The binder, a nanobody, covered a patch of helices and neighbouring loops on an EthD family reductase from Haliea sp. SAOS-164, a surface where acidic side chains lay beside histidine and tyrosine rings. All structures and binding effects described here were computed, and none was measured.

Target sequence: MKMLAFFRRRADLSPEEFRHYYEAHHAPLALQLFPYLKGYRRNYVRRDQTHRRASGEAFASALDYDVITEITFASPRDYARMQADMADPAIRDRVVADEQCFMDRDATVVLLVEEEPAFPDTTAG

Starting binder sequence: QVQLVESGGGLVQAGGSLRLSCAASGSFILDLRRGWYRQAPGKERELVAAISARGSTKYADSVKGRFTISRDNAKNTVYLQMNSLKPEDTAVYYCNFRGYVEIGGRLRLQDYWGKGTPVTVSS

Backbone model:
């Protein structure tokens, strides 16, 4: 099972400042609180490239999101465990307070996704 | 509280060099950025140079190639090497440290500013 979390930086942070806080403080905290996660990947949107629509039209540099975080669970049980932990005020309040330090929480979107298997590796060829 | 102490300003002839230093007393939980700003009389304060915690630098176009920002994490210090100085570089120069400190049990993003050090470049 996989969730995709879309985060926007606080308006008073640069993309570099946002990334530094996420990697140096928030990501370690998340792994401490949720040690059962199978995967936790942060994908930062590149700011040195022009993003485009399929039509070729340039996409505005003020993209809605700065990072797309992949959260992977080993089982539906571990997903349910994270939902239960986020309902616990002792855990939720620490996560929320830390998110408020660097992200625009009102812009946050979290999607539970269905991931298709990778095509088989053809390394024998 | 973080306090900043600036040094190295003064009077210099055009074409000369100065090195500004700024040391912070106290510590950040997370250090984000150190920088130098300047303000000439009748003008707004402007960014001169900034350096991130990872060492990435940014310069105002008017100083690029002439000024170099650097940092010393062990001394909690930021430097501005100013070469090929021009009369238009005359201003009060302010150092800035930006980062998170703990206030009342919470991490707070703070910008600390030095008192300013005057730089005068004579023709």
């Amino acid at each position: 099972m996989k969730m995709l979390a879309f985060f926007r930086r606080r308006a008073d942070l640069s993309p570099e400042e946002f990334r530094h806080y996420y990697e140096a403080h928030h990501a370690p905290l998340a792994l401490q609180l949720f040690p059962y996660l199978k995967g936790y990947r942060r994908n930062y949107v590149r700011r040195d490239q022009t993003h485009r629509r399929a039509s070729g039209e340039a996409f505005a540099s003020a993209l809605d999101y700065d990072v797309i975080t992949e959260i992977t669970f080993a089982s539906p049980r571990d997903y349910a465990r994270m939902q239960a932990d986020m309902a616990d005020p002792a855990i939720r309040d620490r996560v929320v307070a830390d998110e408020q330090c660097f992200m625009d929480r009102d812009a946050t979107v979290v999607l539970l996704v269905e991931e298709e298997p990778a095509f088989p590796d053809t390394t024998a060829g | 509280q973080v306090q900043l102490v600036e040094s190295g300003g003064g009077l210099v002839q055009a074409g000369g060099s100065l090195r500004l230093s700024c040391a912070a007393s106290g510590s950040f939980i997370l250090d984000l950025r150190r920088g130098w700003y300047r303000q000439a009389p009748g003008k707004e304060r402007e960014l001169v140079a900034a350096i991130s915690a990872r060492g990435s630098t940014k310069y105002a176009d008017s100083v690029k190639g002439r000024f170099t920002i650097s940092r010393d994490n062990a001394k909690n210090t930021v430097y501005l090497q100013m070469n090929s100085l021009k009369p238009e570089d005359t201003a009060v120069y302010y150092c800035n440290f930006r980062g998170y400190v703990e206030i009342g049990g919470r991490l707070r993003l703070q910008d600390y500013w030095g008192k300013g050090t005057p730089v005068t470049v004579s023709s």

Residues were numbered sequentially along each chain, not by an antibody scheme. Each mutant was made from and compared with the parent sequence, the best binder up to that point.

What L32I and S52T produced was weaker predicted binding. In the binder, Leu32 of CDR1 had rested against target Glu17, and Ser52 of CDR2 had hydrogen-bonded to target Glu16. Both replacements branch next to the backbone and may have fitted poorly, but the mutant could not be placed reliably on the target.

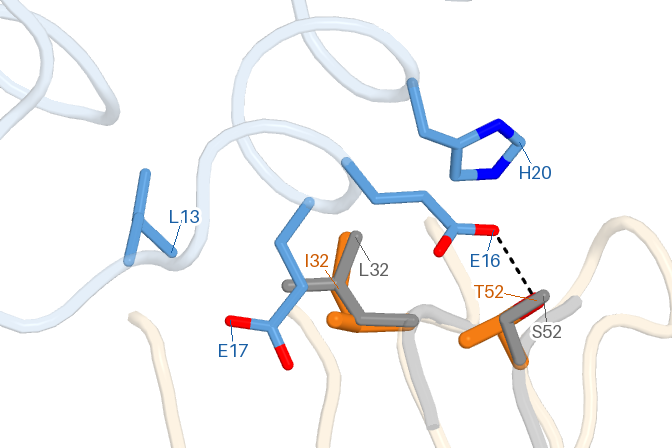
L32I and S52T near target Leu13, Glu16, Glu17 and His20, with old side chains gray, new ones orange and target residues blue. In every panel, a dashed line is a polar contact in that particular model; the text goes by what most predictions agree on, which may be fewer bonds.

When L32S and A53L were applied, predicted binding fell sharply. Binder Leu32 and Ala53 had packed against target Glu17 and His20, respectively, and no dependable complex emerged without them. Serine may have offered too little nonpolar surface, or leucine too much bulk.

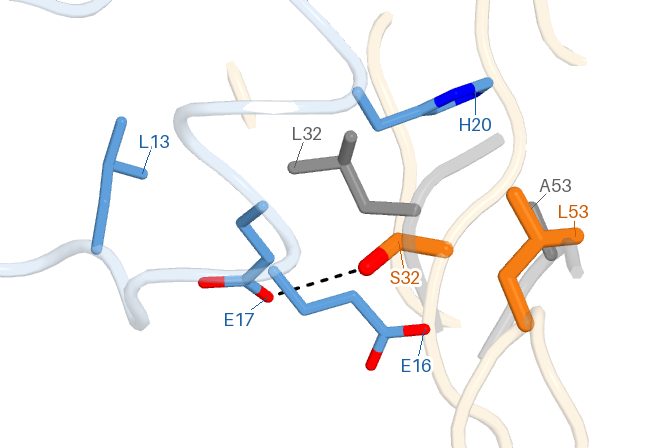
L32S and A53L near target Leu13, Glu16, Glu17 and His20.

The pair S56Y and L109Y was computed to be strongly destabilizing for binding. Binder Ser56 in CDR2 had only grazed target Glu16, whereas Leu109 in CDR3 had made a hydrophobic contact with target Leu13. The mutant's position was uncertain, and either new ring could have crowded the interface.

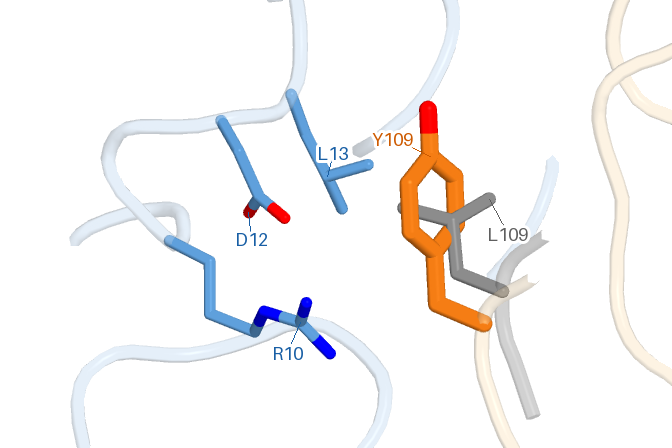
L109Y near target Arg10, Asp12 and Leu13.

What L109E alone produced was much weaker predicted binding, with no well-defined complex. A carboxylate replaced the hydrocarbon beside target Leu13, probably sacrificing nonpolar contact while bringing negative charge close to target Asp12.

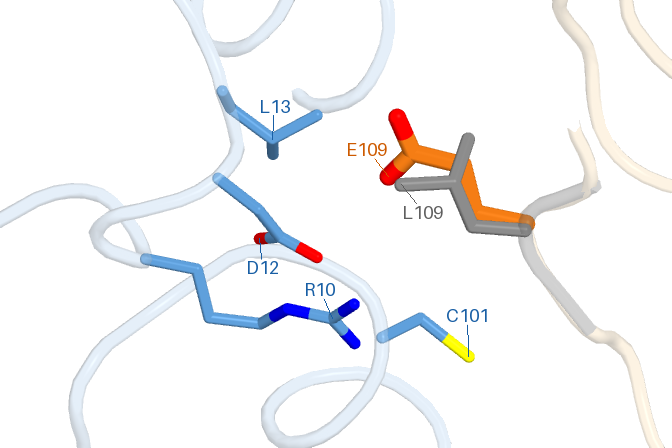
L109E overlaid on the parent pose, near target Arg10, Asp12, Leu13 and Cys101.

When L30V and R54D were introduced, predicted binding went up, and both were carried forward. In CDR1, Leu30 had lain against target His20 and Tyr21; the shorter valine met Tyr21 and His25 instead. In CDR2, Arg54 had been close to target Arg19, and aspartate traded this like-charge pairing for another, with target Glu16. The gain could have come from repacking against the rings or from separating the arginines.

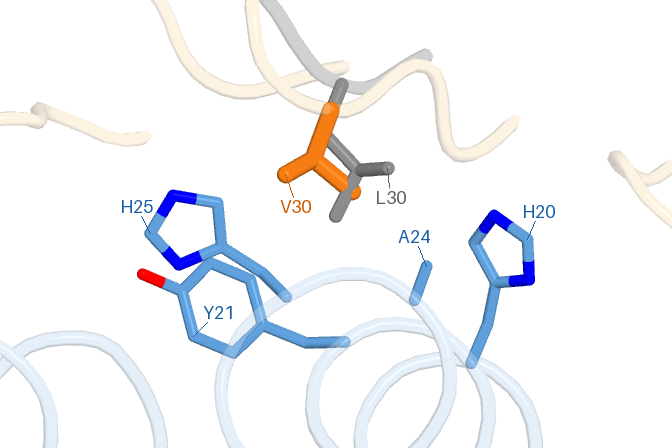
L30V near target His20, Tyr21, Ala24 and His25.

The modelled verdict on L32P with L109V was a large loss of binding. Binder Leu32 had by then packed against target Glu17 and His20, while Leu109 only brushed target Arg10, Asp12 and Leu13. No reliable arrangement was found for the mutant. Proline, which restricts the backbone and lacks an amide hydrogen, may have distorted CDR1, although valine could also have contributed.

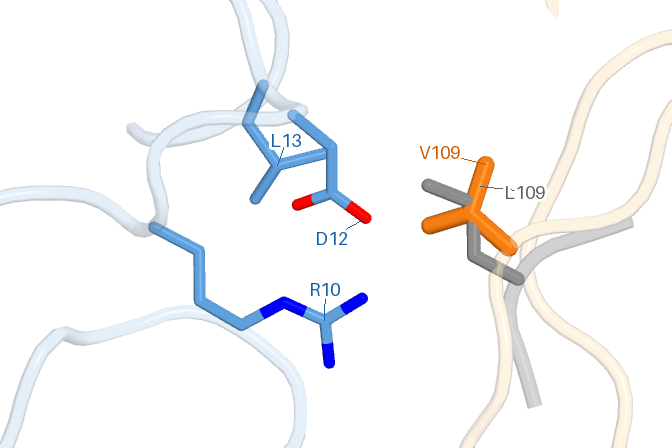
L109V overlaid on the parent pose, near target Arg10, Asp12 and Leu13.

What S52N produced was tighter predicted binding, and it entered the parent sequence. The serine's hydrogen bond to target Glu16 gave way to a glancing contact from asparagine, and binder Leu32 lost its packing against target His20. These contacts did not explain the improvement.

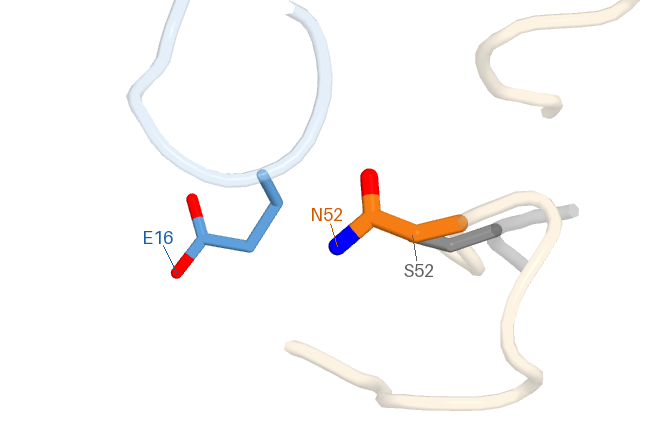
S52N beside target Glu16.

With R33G and N52L applied, predicted binding went down steeply. Binder Arg33 in CDR1 had formed a salt bridge with target Glu17, whereas glycine made no persistent contact. Leu52 packed against target Glu16 more fully than asparagine had. The lost charge pair was a plausible cause, though a looser backbone or a nonpolar group beside a carboxylate might also have been costly.

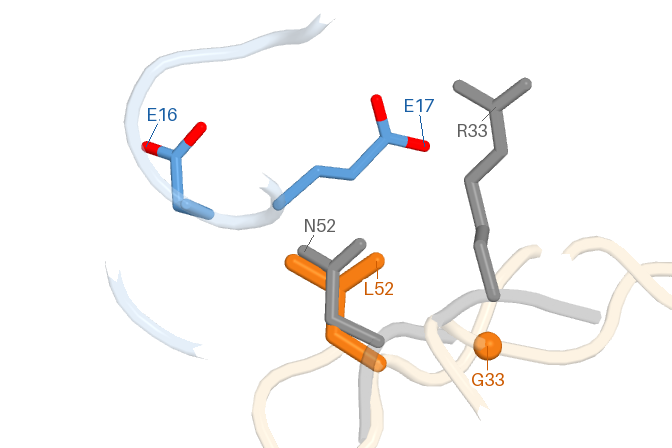
N52L and R33G near target Glu16 and Glu17.

L32F was computed to be strongly destabilizing for binding. Leucine had contacted target Glu17, and phenylalanine reached Leu13, His20 and Tyr21 as well. In CDR3, Tyr100 gained a hydrogen bond to target Arg10, while Leu107 left target Tyr21 and His25 for Cys101. The larger ring apparently rearranged the interface at a cost that its added contacts did not repay.

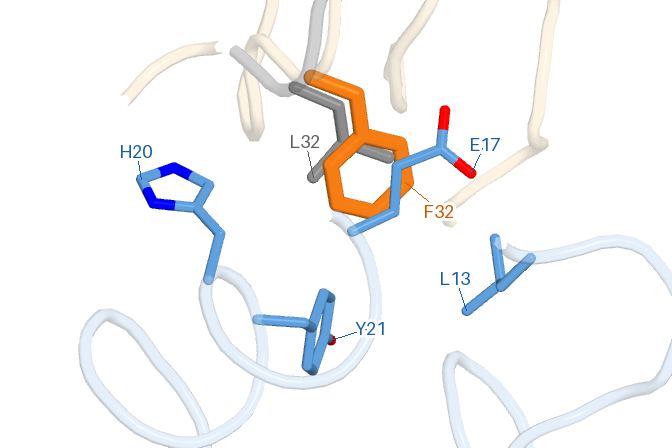
L32F near target Leu13, Glu17, His20 and Tyr21.

What I29M and R106K produced was essentially unaltered predicted binding, and neither was retained. Methionine in CDR1 skimmed target His25 as isoleucine had, and neither basic side chain at CDR3 position 106 engaged the target steadily. The result was consistent with conservative changes at the margin of an interface.

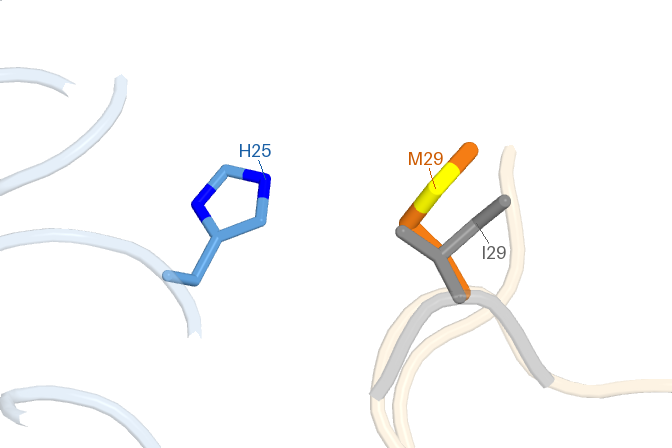
I29M beside target His25.

When R33Y and L109I were made, predicted binding dropped greatly, and the binding geometry became uncertain. Uncharged tyrosine could not reproduce the salt bridge from binder Arg33 to target Glu17. That loss seemed the likelier cause, but isoleucine also reshaped a side chain lying lightly against target Arg10, Asp12 and Leu13.

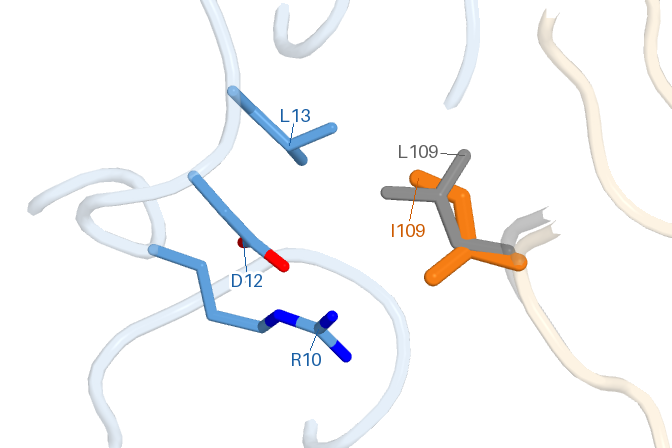
L109I overlaid on the parent pose, near target Arg10, Asp12 and Leu13.

The modelled verdict on R98K was weaker binding. In CDR3, Arg98 had hydrogen-bonded to the backbone of target Asp12 and had both packed against and formed a salt bridge with target Glu17. Lysine kept these interactions, yet binder Leu107 lost its packing against target Tyr21 and His25. Arginine's longer reach and flat guanidinium group may therefore have helped to seat the whole loop.

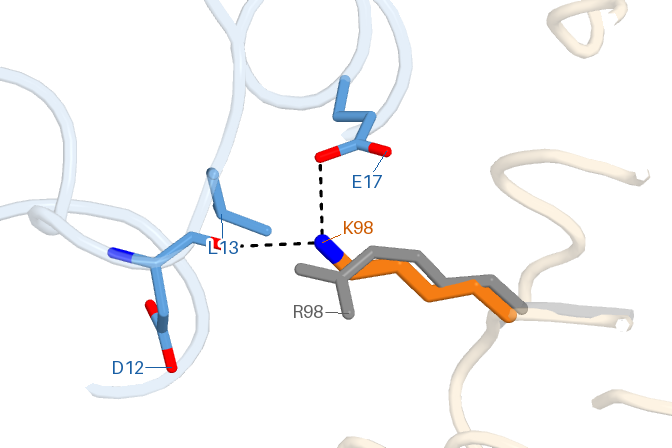
R98K near target Asp12, Leu13 and Glu17.

What R98Y produced was far weaker predicted binding, without a trustworthy pose. Tyrosine removed the positive charge facing target Glu17, and its rigid ring was probably ill suited to preserving the hydrogen bond to the target's Asp12 backbone.

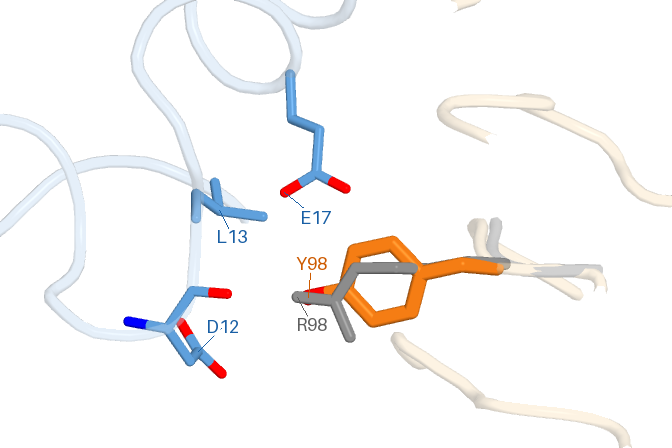
R98Y overlaid on the parent pose, near target Asp12, Leu13 and Glu17.

When Y100H and L109V were applied, predicted binding declined severely, and the mutant's placement was unresolved. Binder Tyr100 had lain against target Tyr21 and Cys101 and hydrogen-bonded to the Cys101 backbone. Histidine may have been too short to do both jobs, although its effect was not separated from that of trimming binder Leu109 near target Leu13.

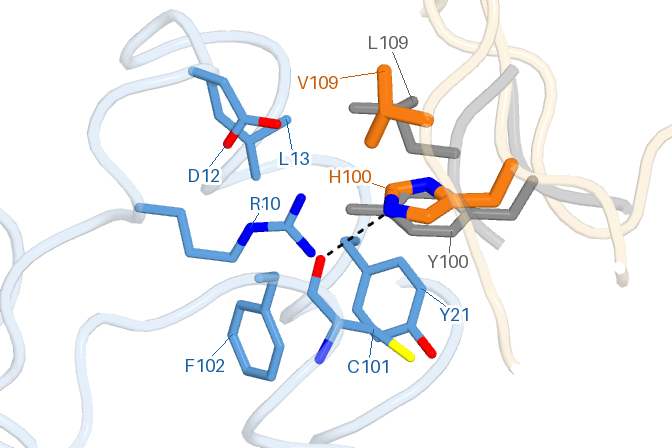
Y100H and L109V near target Arg10, Asp12, Leu13, Tyr21, Cys101 and Phe102.

L32I with R106E was computed to be strongly destabilizing for binding. Isoleucine still met target Glu17, and binder position 106 still lacked a lasting contact, but neighbouring Leu107 came away from target Tyr21 and His25. Either altered branching at position 32 or charge reversal near this acidic surface could have shifted CDR3.

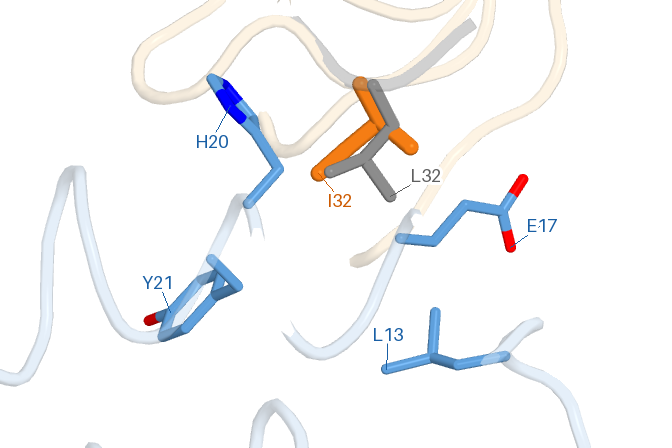
L32I near target Leu13, Glu17, His20 and Tyr21.

What I29P and L107E produced was much weaker predicted binding, with no credible bound arrangement. Binder Leu107 had covered the rings of target Tyr21 and His25, where a carboxylate would probably have been costly to bury. Binder Ile29 had made only marginal contact with His25, but proline there might also have bent CDR1.

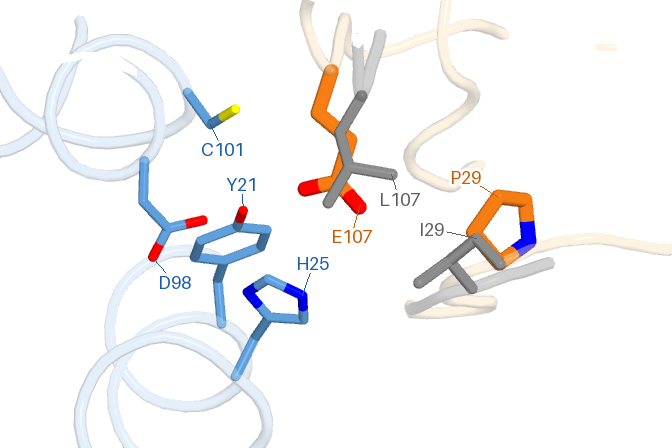
L107E and I29P overlaid on the parent pose, near target Tyr21, His25, Asp98 and Cys101.

When I29Q and D31E were introduced in CDR1, predicted binding went up, and both were kept. Glutamine gave up isoleucine's faint contact with target His25, while glutamate preserved the hydrogen bond from the binder backbone to target His20. The contacts offered no clear explanation, although a polar residue may have suited position 29 if it faced solvent.

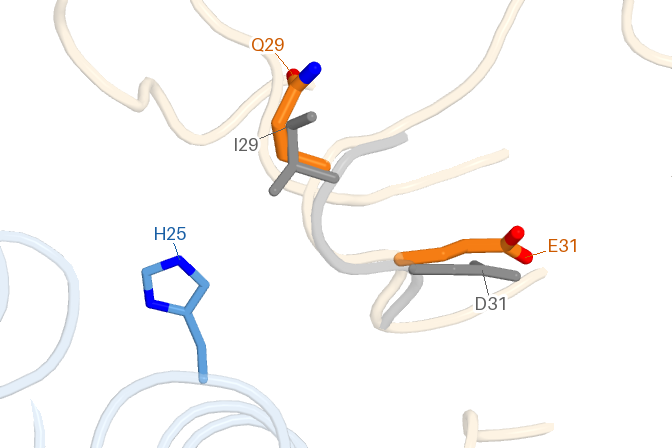
D31E and I29Q shown with target His25.

The best design overall combined I29Q, L30V, D31E, S52N and R54D. It was predicted to bind far better than the starting nanobody, and its interface was modelled with confidence.

Final binder sequence: QVQLVESGGGLVQAGGSLRLSCAASGSFQVELRRGWYRQAPGKERELVAAINADGSTKYADSVKGRFTISRDNAKNTVYLQMNSLKPEDTAVYYCNFRGYVEIGGRLRLQDYWGKGTPVTVSS

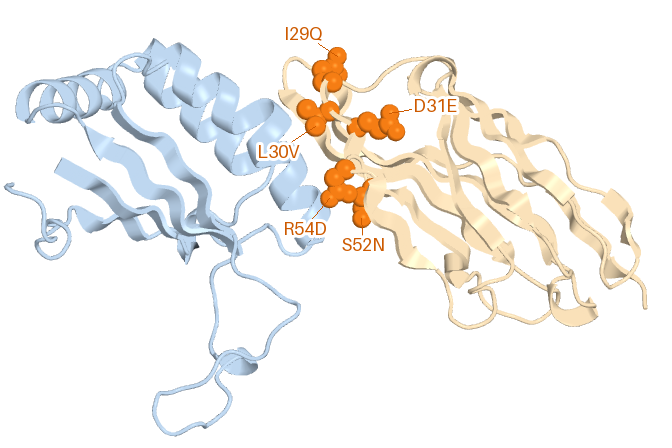
The final complex, with the target pale blue, the binder pale orange and side chains differing from the start as orange spheres.

The predictions favored a binder that met target Glu17 with positive charge, from Arg33 and Arg98, the latter also bonding to the target's Asp12 backbone; even lysine fell short at position 98. They also favored nonpolar cover for the target's rings: binder Val30 and Leu107 against Tyr21 and His25, small Ala53 against His20, and Tyr100 spanning Tyr21 and Cys101 while hydrogen-bonding to the latter's backbone. Leucine was preferred at binder position 32, against target Glu17, and asparagine over serine at position 52, where it finally packed against target Glu16. Binder Gln29, Val30, Glu31 and Asp54 were supported only as members of pairs.

The predictions argued against phenylalanine at binder position 32, tyrosine at 98 and glutamate at 109. On the less direct evidence of double mutants, they also disfavored proline in CDR1, glutamate at 106 or 107, and replacement of Arg33 or Tyr100. Loss of packing between binder Leu107 and target Tyr21 and His25 repeatedly accompanied weaker predicted binding, even when the mutated residue kept its own contacts or gained new ones.